# Designing a minibinder for a bacterial GAF domain

The target is a bacterial GAF domain-containing protein. Its binding site is a mostly helical surface made from two stretches of the chain, one near each end.

Target sequence: MKKTEALKQMNRQLESLIAGEKNTIANLSNAAALLAHQLPDVSWAGFYLYDRQADHLVLGPFQGKPACIRIPNGKGVCGAAFAKKETLIVGDVHTFKGHIACDADSNAEIVIPLEKDGIYFGVLDIDSTTHHRFDQVDQLYLEDFVRILIENIDVLSVIEVY

Starting binder, 76 residues: HEYTDEELAVLDAFEIHGLDGTSFGKAIRAAMRRDSPATRELVRLVLEFFLNPARAPAVLPQIEQRLAELADEEDD

Co-folded model of the target and the binder:
């Protein structure tokens, strides 16, 4: 199967999986599991959710090894993507200024901000032990993955918990 | 002609953004039927256009230039 078709199929699976489900924790948990099981060469997939009072990203649902619980806004790849409000693709995390090494075996990373109705409330973070694992093709379909996911999220429920 | 991953991503980007029926989408699809180095550069530019909105105003004229170059090659 071509890479693009596999990514499209994963996004169709997500749409079916979350259809009619309104529980944010359940949807984020299943989304992380879907990413970890469907994407080749992924060592970690999960979410960080923004705590406005502490000005940190806080660990949400994920698949992979235990991770950093809190990432300051603007720090690391996750904090930088959130602060810049844009997707970051890092081919080698060890060359990224300000990198926070939660897993020494992680080498490549893509981080996509979570936004609904102008409100940025977290990030999707995906890591690989393979350098340069993520590219613009991955970015296209993973941003569409996030769009599909966010349609079923009540952002106020996320903001009020964090 | 078998499309690369990048070419397939461009086609899907037009669908995701609802632009596949526009004159722009049709022009890009027509240009992609050619297997040439100019087509490869066009594909990269179009993908950048969709993925980097801040750069889109700078990238769009380059896309238009590559389309014009490909049209001239077809006429020759």
């Amino acid at each position: 199967m071509k890479k693009t078709e596999a990514l499209k199929q994963m996004n169709r699976q997500l749409e079916s999986l979350i259809a009619g489900e309104k529980n944010t924790i359940a949807n984020l948990s299943n989304a992380a599991a879907l990413l970890a099981h469907q994407l080749p060469d992924v060592s970690w997939a999960g979410f960080y959710l923004y705590d406005r009072q502490a000005d940190h990203l806080v660990l949400g649902p994920f698949q992979g090894k235990p991770a950093c619980i809190r990432i300051p806004n603007g720090k690391g790849v996750c904090g930088a993507a959130f602060a810049k409000k844009e997707t970051l693709i890092v081919g080698d995390v060890h060359t990224f200024k300000g990198h926070i090494a939660c897993d020494a075996d992680s080498n490549a990373e893509i981080v996509i901000p979570l936004e609904k109705d102008g409100i940025y409330f977290g990030v999707l973070d995906i890591d690989s032990t393979t350098h340069h694992r993520f590219d613009q093709v991955d970015q296209l379909y993973l941003e569409d993955f996030v769009r599909i996911l966010i349609e079923n999220i009540d952002v106020l429920s996320v903001i009020e918990v964090y | 002609h078998e499309y690369t991953d990048e070419e397939l991503a461009v086609l899907d980007a037009f669908e995701i953004h609802g632009l596949d029926g526009t004159s722009f989408g049709k022009a890009i699809r027509a240009a992609m039927r050619r297997d040439s180095p100019a087509t490869r550069e066009l594909v990269r530019l179009v993908l950048e256009f969709f993925l980097n909105p801040a750069r889109a105003p700078a990238v769009l004229p380059q896309i238009e230039q590559r389309l014009a170059e490909l049209a001239d090659e077809e006429d020759d």

The binder's first helix lies against target K2, T4, K8, V137, L140, Y141 and D144, while its third meets Q136, Q139 and L140. Every structure and binding outcome here is computed rather than measured.

Each mutant is made from, and compared with, the working design, meaning the best so far. All changes are in the binder.

## L51R

Will the target be bound less tightly after L51R?

Prediction: Yes, far less tightly. Binder L51, in helix 3, rests against target Q136, Q139 and L140. With arginine, no reliable complex emerges. A long, charged side chain probably suits the nonpolar surface of L140 poorly.

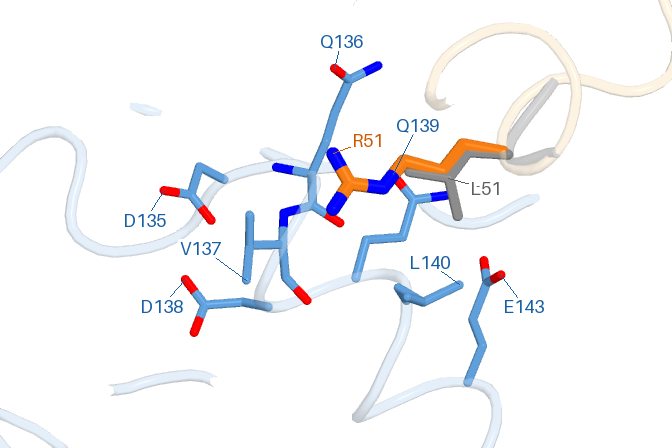
L51R is overlaid on the earlier pose near target Q136, Q139 and L140, with the old side chain gray, the new one orange and target residues blue. Here and below, any dashes link polar atoms that lie close in one sampled model; the text follows the consensus of the predictions, so the two can differ.

## L51S

How would you characterise the binding outcome of L51S?

Prediction: Greatly impaired binding. The binder's placement becomes uncertain. Serine is small and polar, so it presumably cannot replace leucine's packing against target L140 and the neighbouring glutamines.

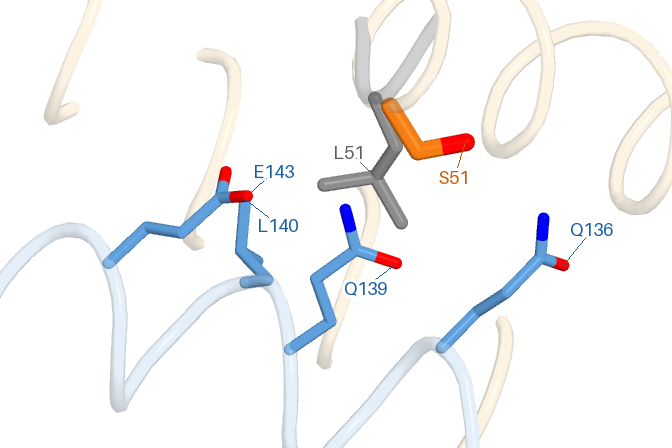
L51S is overlaid on the earlier pose beside target Q136, Q139, L140 and E143.

## L51F

Does L51F make the binder less sticky toward the target?

Prediction: Yes, much less sticky. Phenylalanine is hydrophobic like leucine, yet the mutant has no dependable pose. The space beside target Q136, Q139 and L140 may not accommodate a rigid ring.

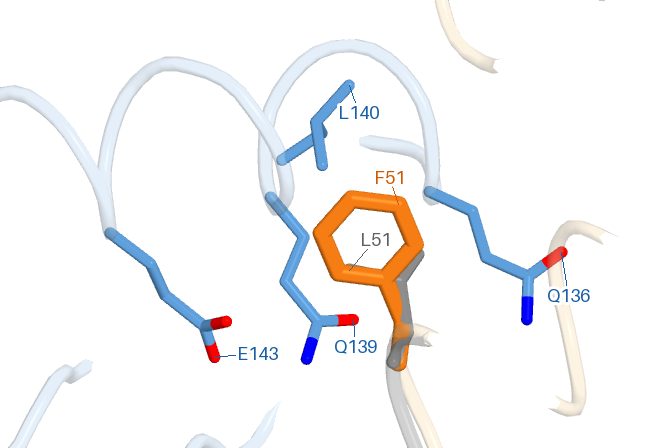
L51F is overlaid on the earlier pose beside target Q136, Q139, L140 and E143.

## I16V

Does I16V help or hurt?

Prediction: It hurts badly. Binder I16, in helix 1, lies against target D144. Valine is just one carbon smaller, but the binding arrangement becomes unclear, which suggests that reach matters here.

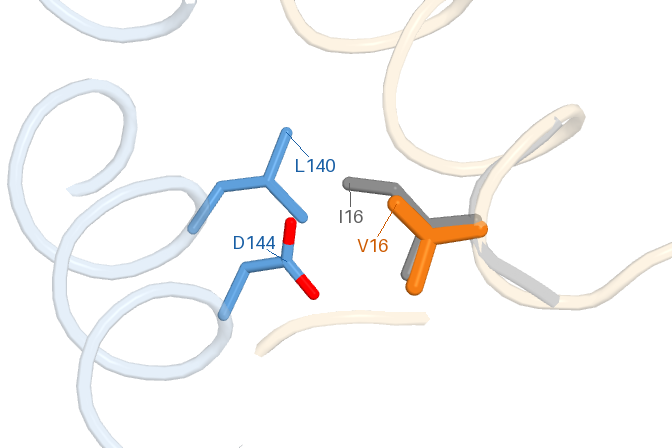
I16V is overlaid on the earlier pose near target L140 and D144.

## D12E/L51M

Should we expect D12E/L51M to keep, gain or lose binding?

Prediction: It is likely to lose a great deal. Binder D12, in helix 1, forms a salt bridge with target K8 and a hydrogen bond to Y141. Glutamate extends that charge outward, while methionine replaces the branched L51 with a flexible chain. No convincing complex results, and either change could be responsible.

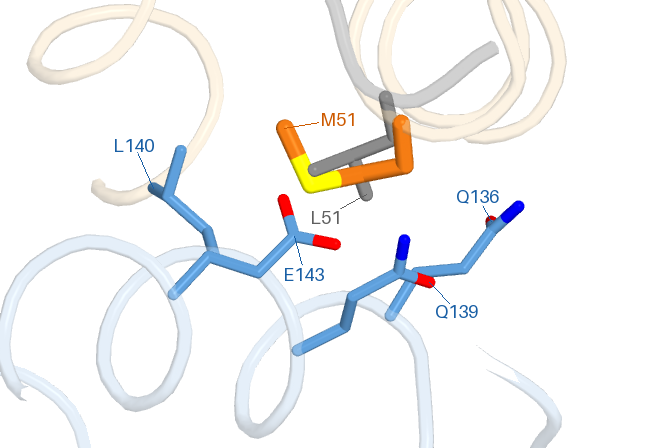
The L51M change is shown with target Q136, Q139, L140 and E143.

## L47V

Is L47V likely to strengthen binding?

Prediction: No, it probably weakens it sharply. Binder L47, in helix 3, leans on target Q136, and the mutant cannot be placed with confidence. Valine may fall short of Q136, and it is also less comfortable in a helix.

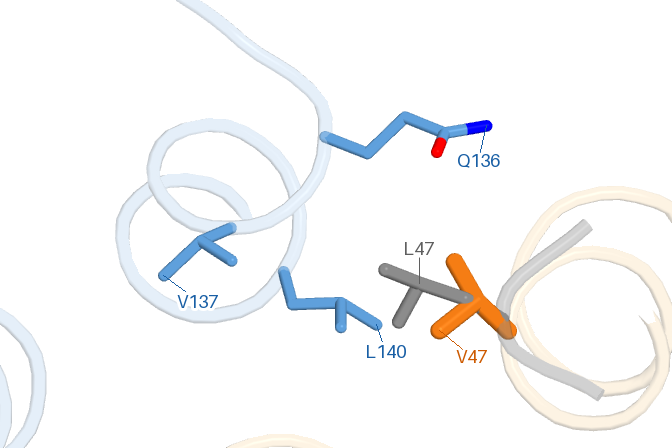
L47V is shown with target Q136, V137 and L140.

## K26P/L51F

Will the target be held less tightly after K26P/L51F?

Prediction: Yes, far less tightly, with no trustworthy pose. Binder K26, in helix 2, has no lasting target contact, though proline could disturb that helix. L51F is very damaging alone, so proline's own effect is unknown.

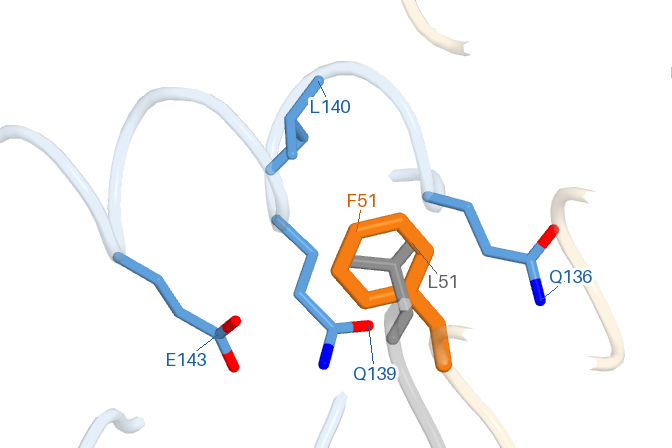
The L51F change is shown with target Q136, Q139, L140 and E143.

## L51I

What is the binding outcome of L51I?

Prediction: Essentially unchanged binding. Isoleucine keeps leucine's contacts with target Q136, Q139 and L140. Given the results for arginine, serine and phenylalanine, this spot appears to want a medium-sized aliphatic side chain. The working design retains leucine.

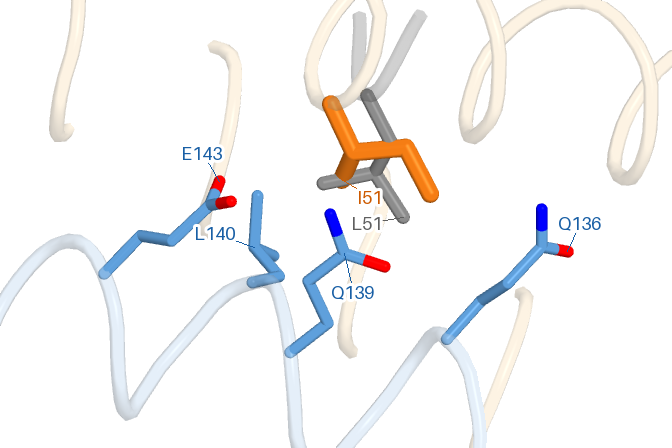
L51I is shown with target Q136, Q139, L140 and E143.

## R44N

Does the binder become less sticky with R44N?

Prediction: No, it becomes stickier. Position 44 is in binder helix 3, and neither arginine nor asparagine there touches the target consistently. The change removes a positive charge, but the contacts do not explain the gain. R44N joins the working design.

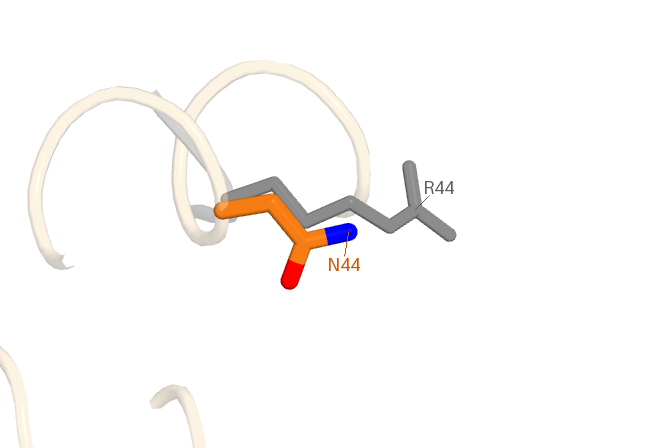
R44N is shown with no target residue close enough to draw.

## A9Q

Does A9Q help or hurt?

Prediction: It hurts severely. In the working design, A9 of helix 1 nestles against target V137 and Y141. With glutamine, no clear pose is found, probably because a larger side chain keeps the helix from approaching closely.

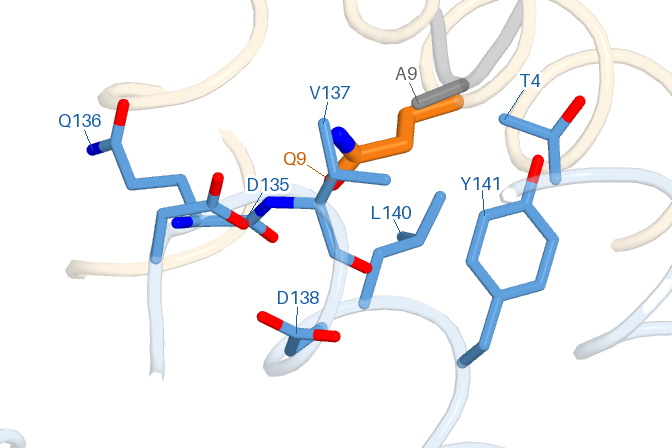
A9Q is overlaid on the earlier pose near target T4, V137, L140 and Y141.

## L8E

Is the L8E mutant expected to keep, gain or lose binding?

Prediction: It is likely to gain binding. Binder L8, in helix 1, lies against target K2 and T4. Glutamate keeps the T4 contact and forms a salt bridge with K2, and binder D5 now also touches target V137. Offering the lysine an opposite charge plausibly explains the gain. L8E is carried forward.

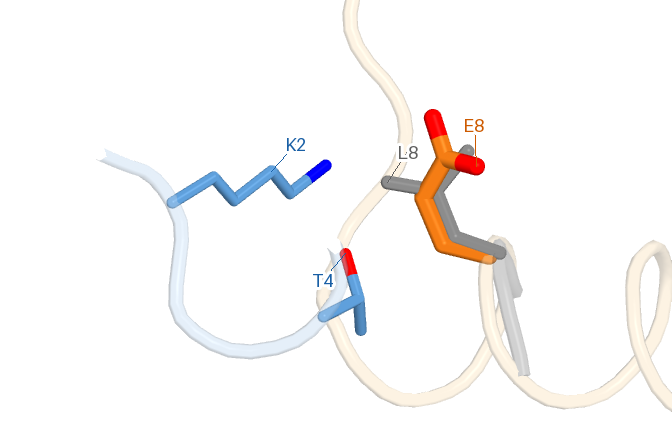
L8E is shown with target K2 and T4.

## I16T/L51S

Is I16T/L51S likely to strengthen binding?

Prediction: No, it probably weakens it greatly. Smaller, polar residues replace the hydrophobic ones facing target D144 and L140, and the complex is no longer well defined. L51S alone was very harmful in the starting design, so this says little about threonine.

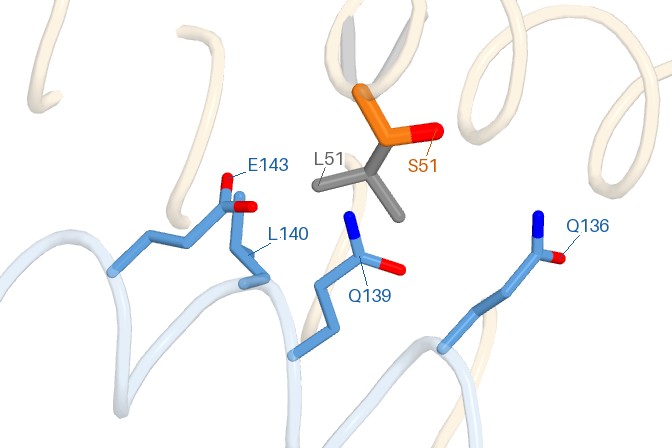
The L51S change is overlaid on the earlier pose beside target Q136, Q139, L140 and E143.

## Q62K

Will the target be bound less tightly after Q62K?

Prediction: No, about equally tightly. Position 62, in binder helix 4, makes no regular target contact before or after, so the added charge presumably has little to act on. The change is not kept.

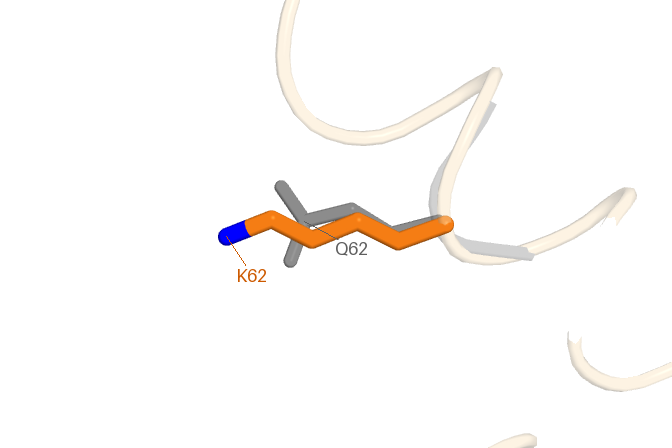
Q62K is shown with no target residue close enough to draw.

## D75N

How would you describe the binding outcome of D75N?

Prediction: Roughly unchanged binding. This removes a negative charge at the end of binder helix 4, where neither residue engages the target steadily. The working design keeps D75.

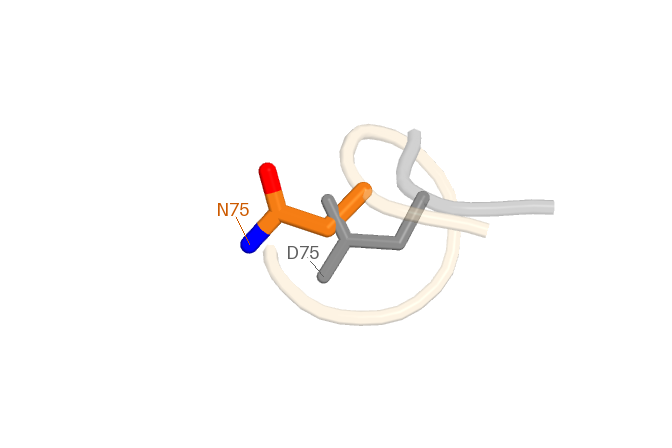
D75N is shown with the old binder overlaid on the new pose and no target residue close enough to draw.

## E48D

Does E48D leave the binder less sticky?

Prediction: No, about as sticky as before. Binder E48, in helix 3, hydrogen-bonds to target Q136, whereas the shorter aspartate only grazes it. That bond therefore seems dispensable. The working design keeps E48.

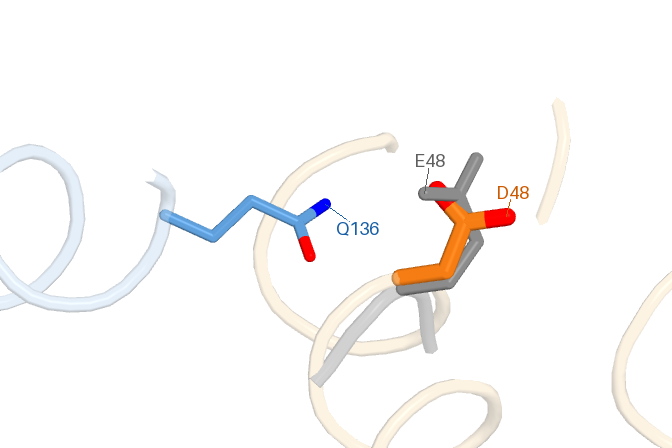
E48D is shown with target Q136.

## I16M/I28V

Does I16M/I28V help or hurt?

Prediction: It helps. Where binder I16 meets only target D144, methionine also reaches L140 and Y141, and binder D5 gains contact with target K2. Position 28, in helix 2, has no sustained target contact with either residue. Methionine's wider packing is a plausible cause and fits the loss with the shorter valine at 16, but neither change is tested alone. Both enter the working design.

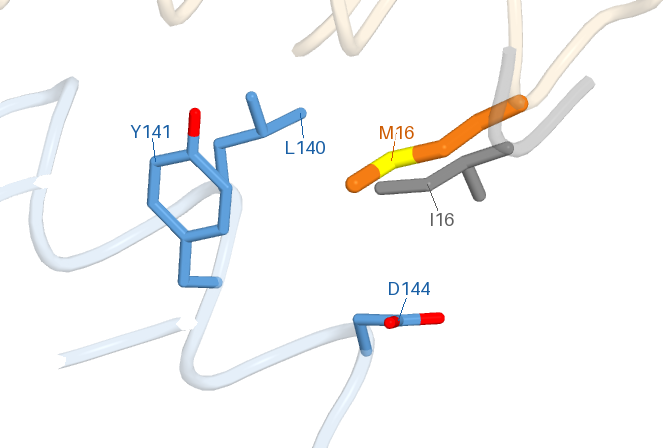
The I16M change is shown with target L140, Y141 and D144.

## A9Y

Would you expect A9Y to keep, gain or lose binding?

Prediction: It is likely to lose a great deal. Binder A9 touches target V137 and Y141, whereas tyrosine touches T4 and V137. Binder D5 gains a salt bridge with target K2 but stops packing against K2 and T4, and binder Y3 loses its backbone hydrogen bond to K2. As with glutamine, extra bulk seems to unseat helix 1. Alanine stays.

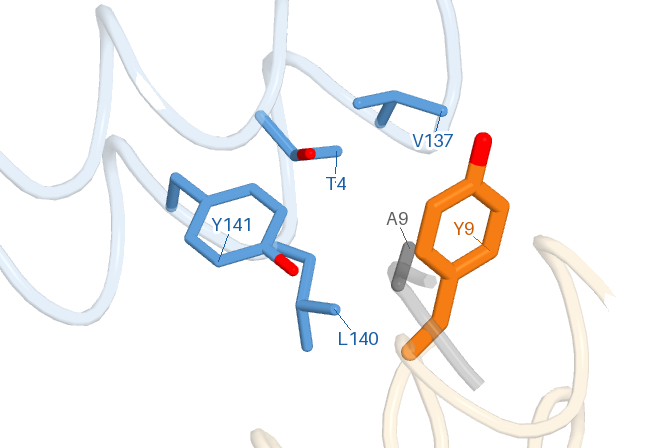
A9Y is shown with target T4, V137, L140 and Y141.

## The final design

The best design carries L8E/I16M/I28V/R44N. It is predicted to bind far better than the start, with a confidently modelled interface.

Final sequence: HEYTDEEEAVLDAFEMHGLDGTSFGKAVRAAMRRDSPATRELVNLVLEFFLNPARAPAVLPQIEQRLAELADEEDD

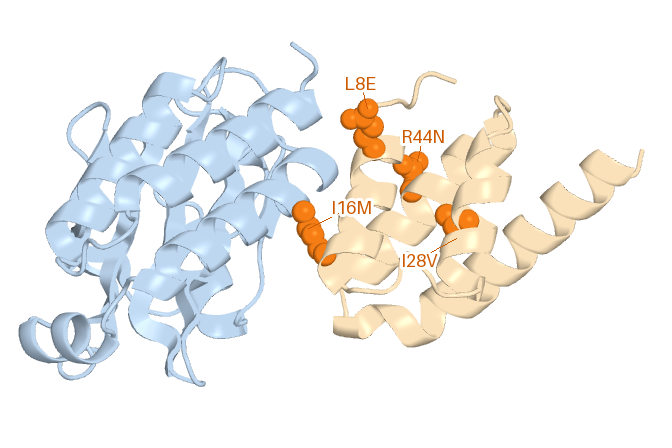
The whole final complex shows the target in pale blue, the binder in pale orange and the side chains that differ from the start as orange spheres.

## What this target wants

Along binder helix 1, the predictions favor acidic residues opposite the target's lysines. E8 pairs with target K2 and hydrogen-bonds to T4, while D12 pairs with K8 and hydrogen-bonds to Y141. Between them, position 9 does best as a small alanine against V137 and Y141. At 16, they favor a long hydrophobic side chain reaching L140, Y141 and D144, although methionine's benefit is seen only alongside V28.

On binder helix 3, they favor leucine at 47 against target Q136, and leucine or isoleucine at 51 against Q136, Q139 and L140. Asparagine is preferred to arginine at 44, for reasons that remain unclear. The changes tried at 48, 62 and 75 matter little.

The predictions argue against bulk at 9, shortening 16 or 47 to valine, and arginine, serine or phenylalanine at 51.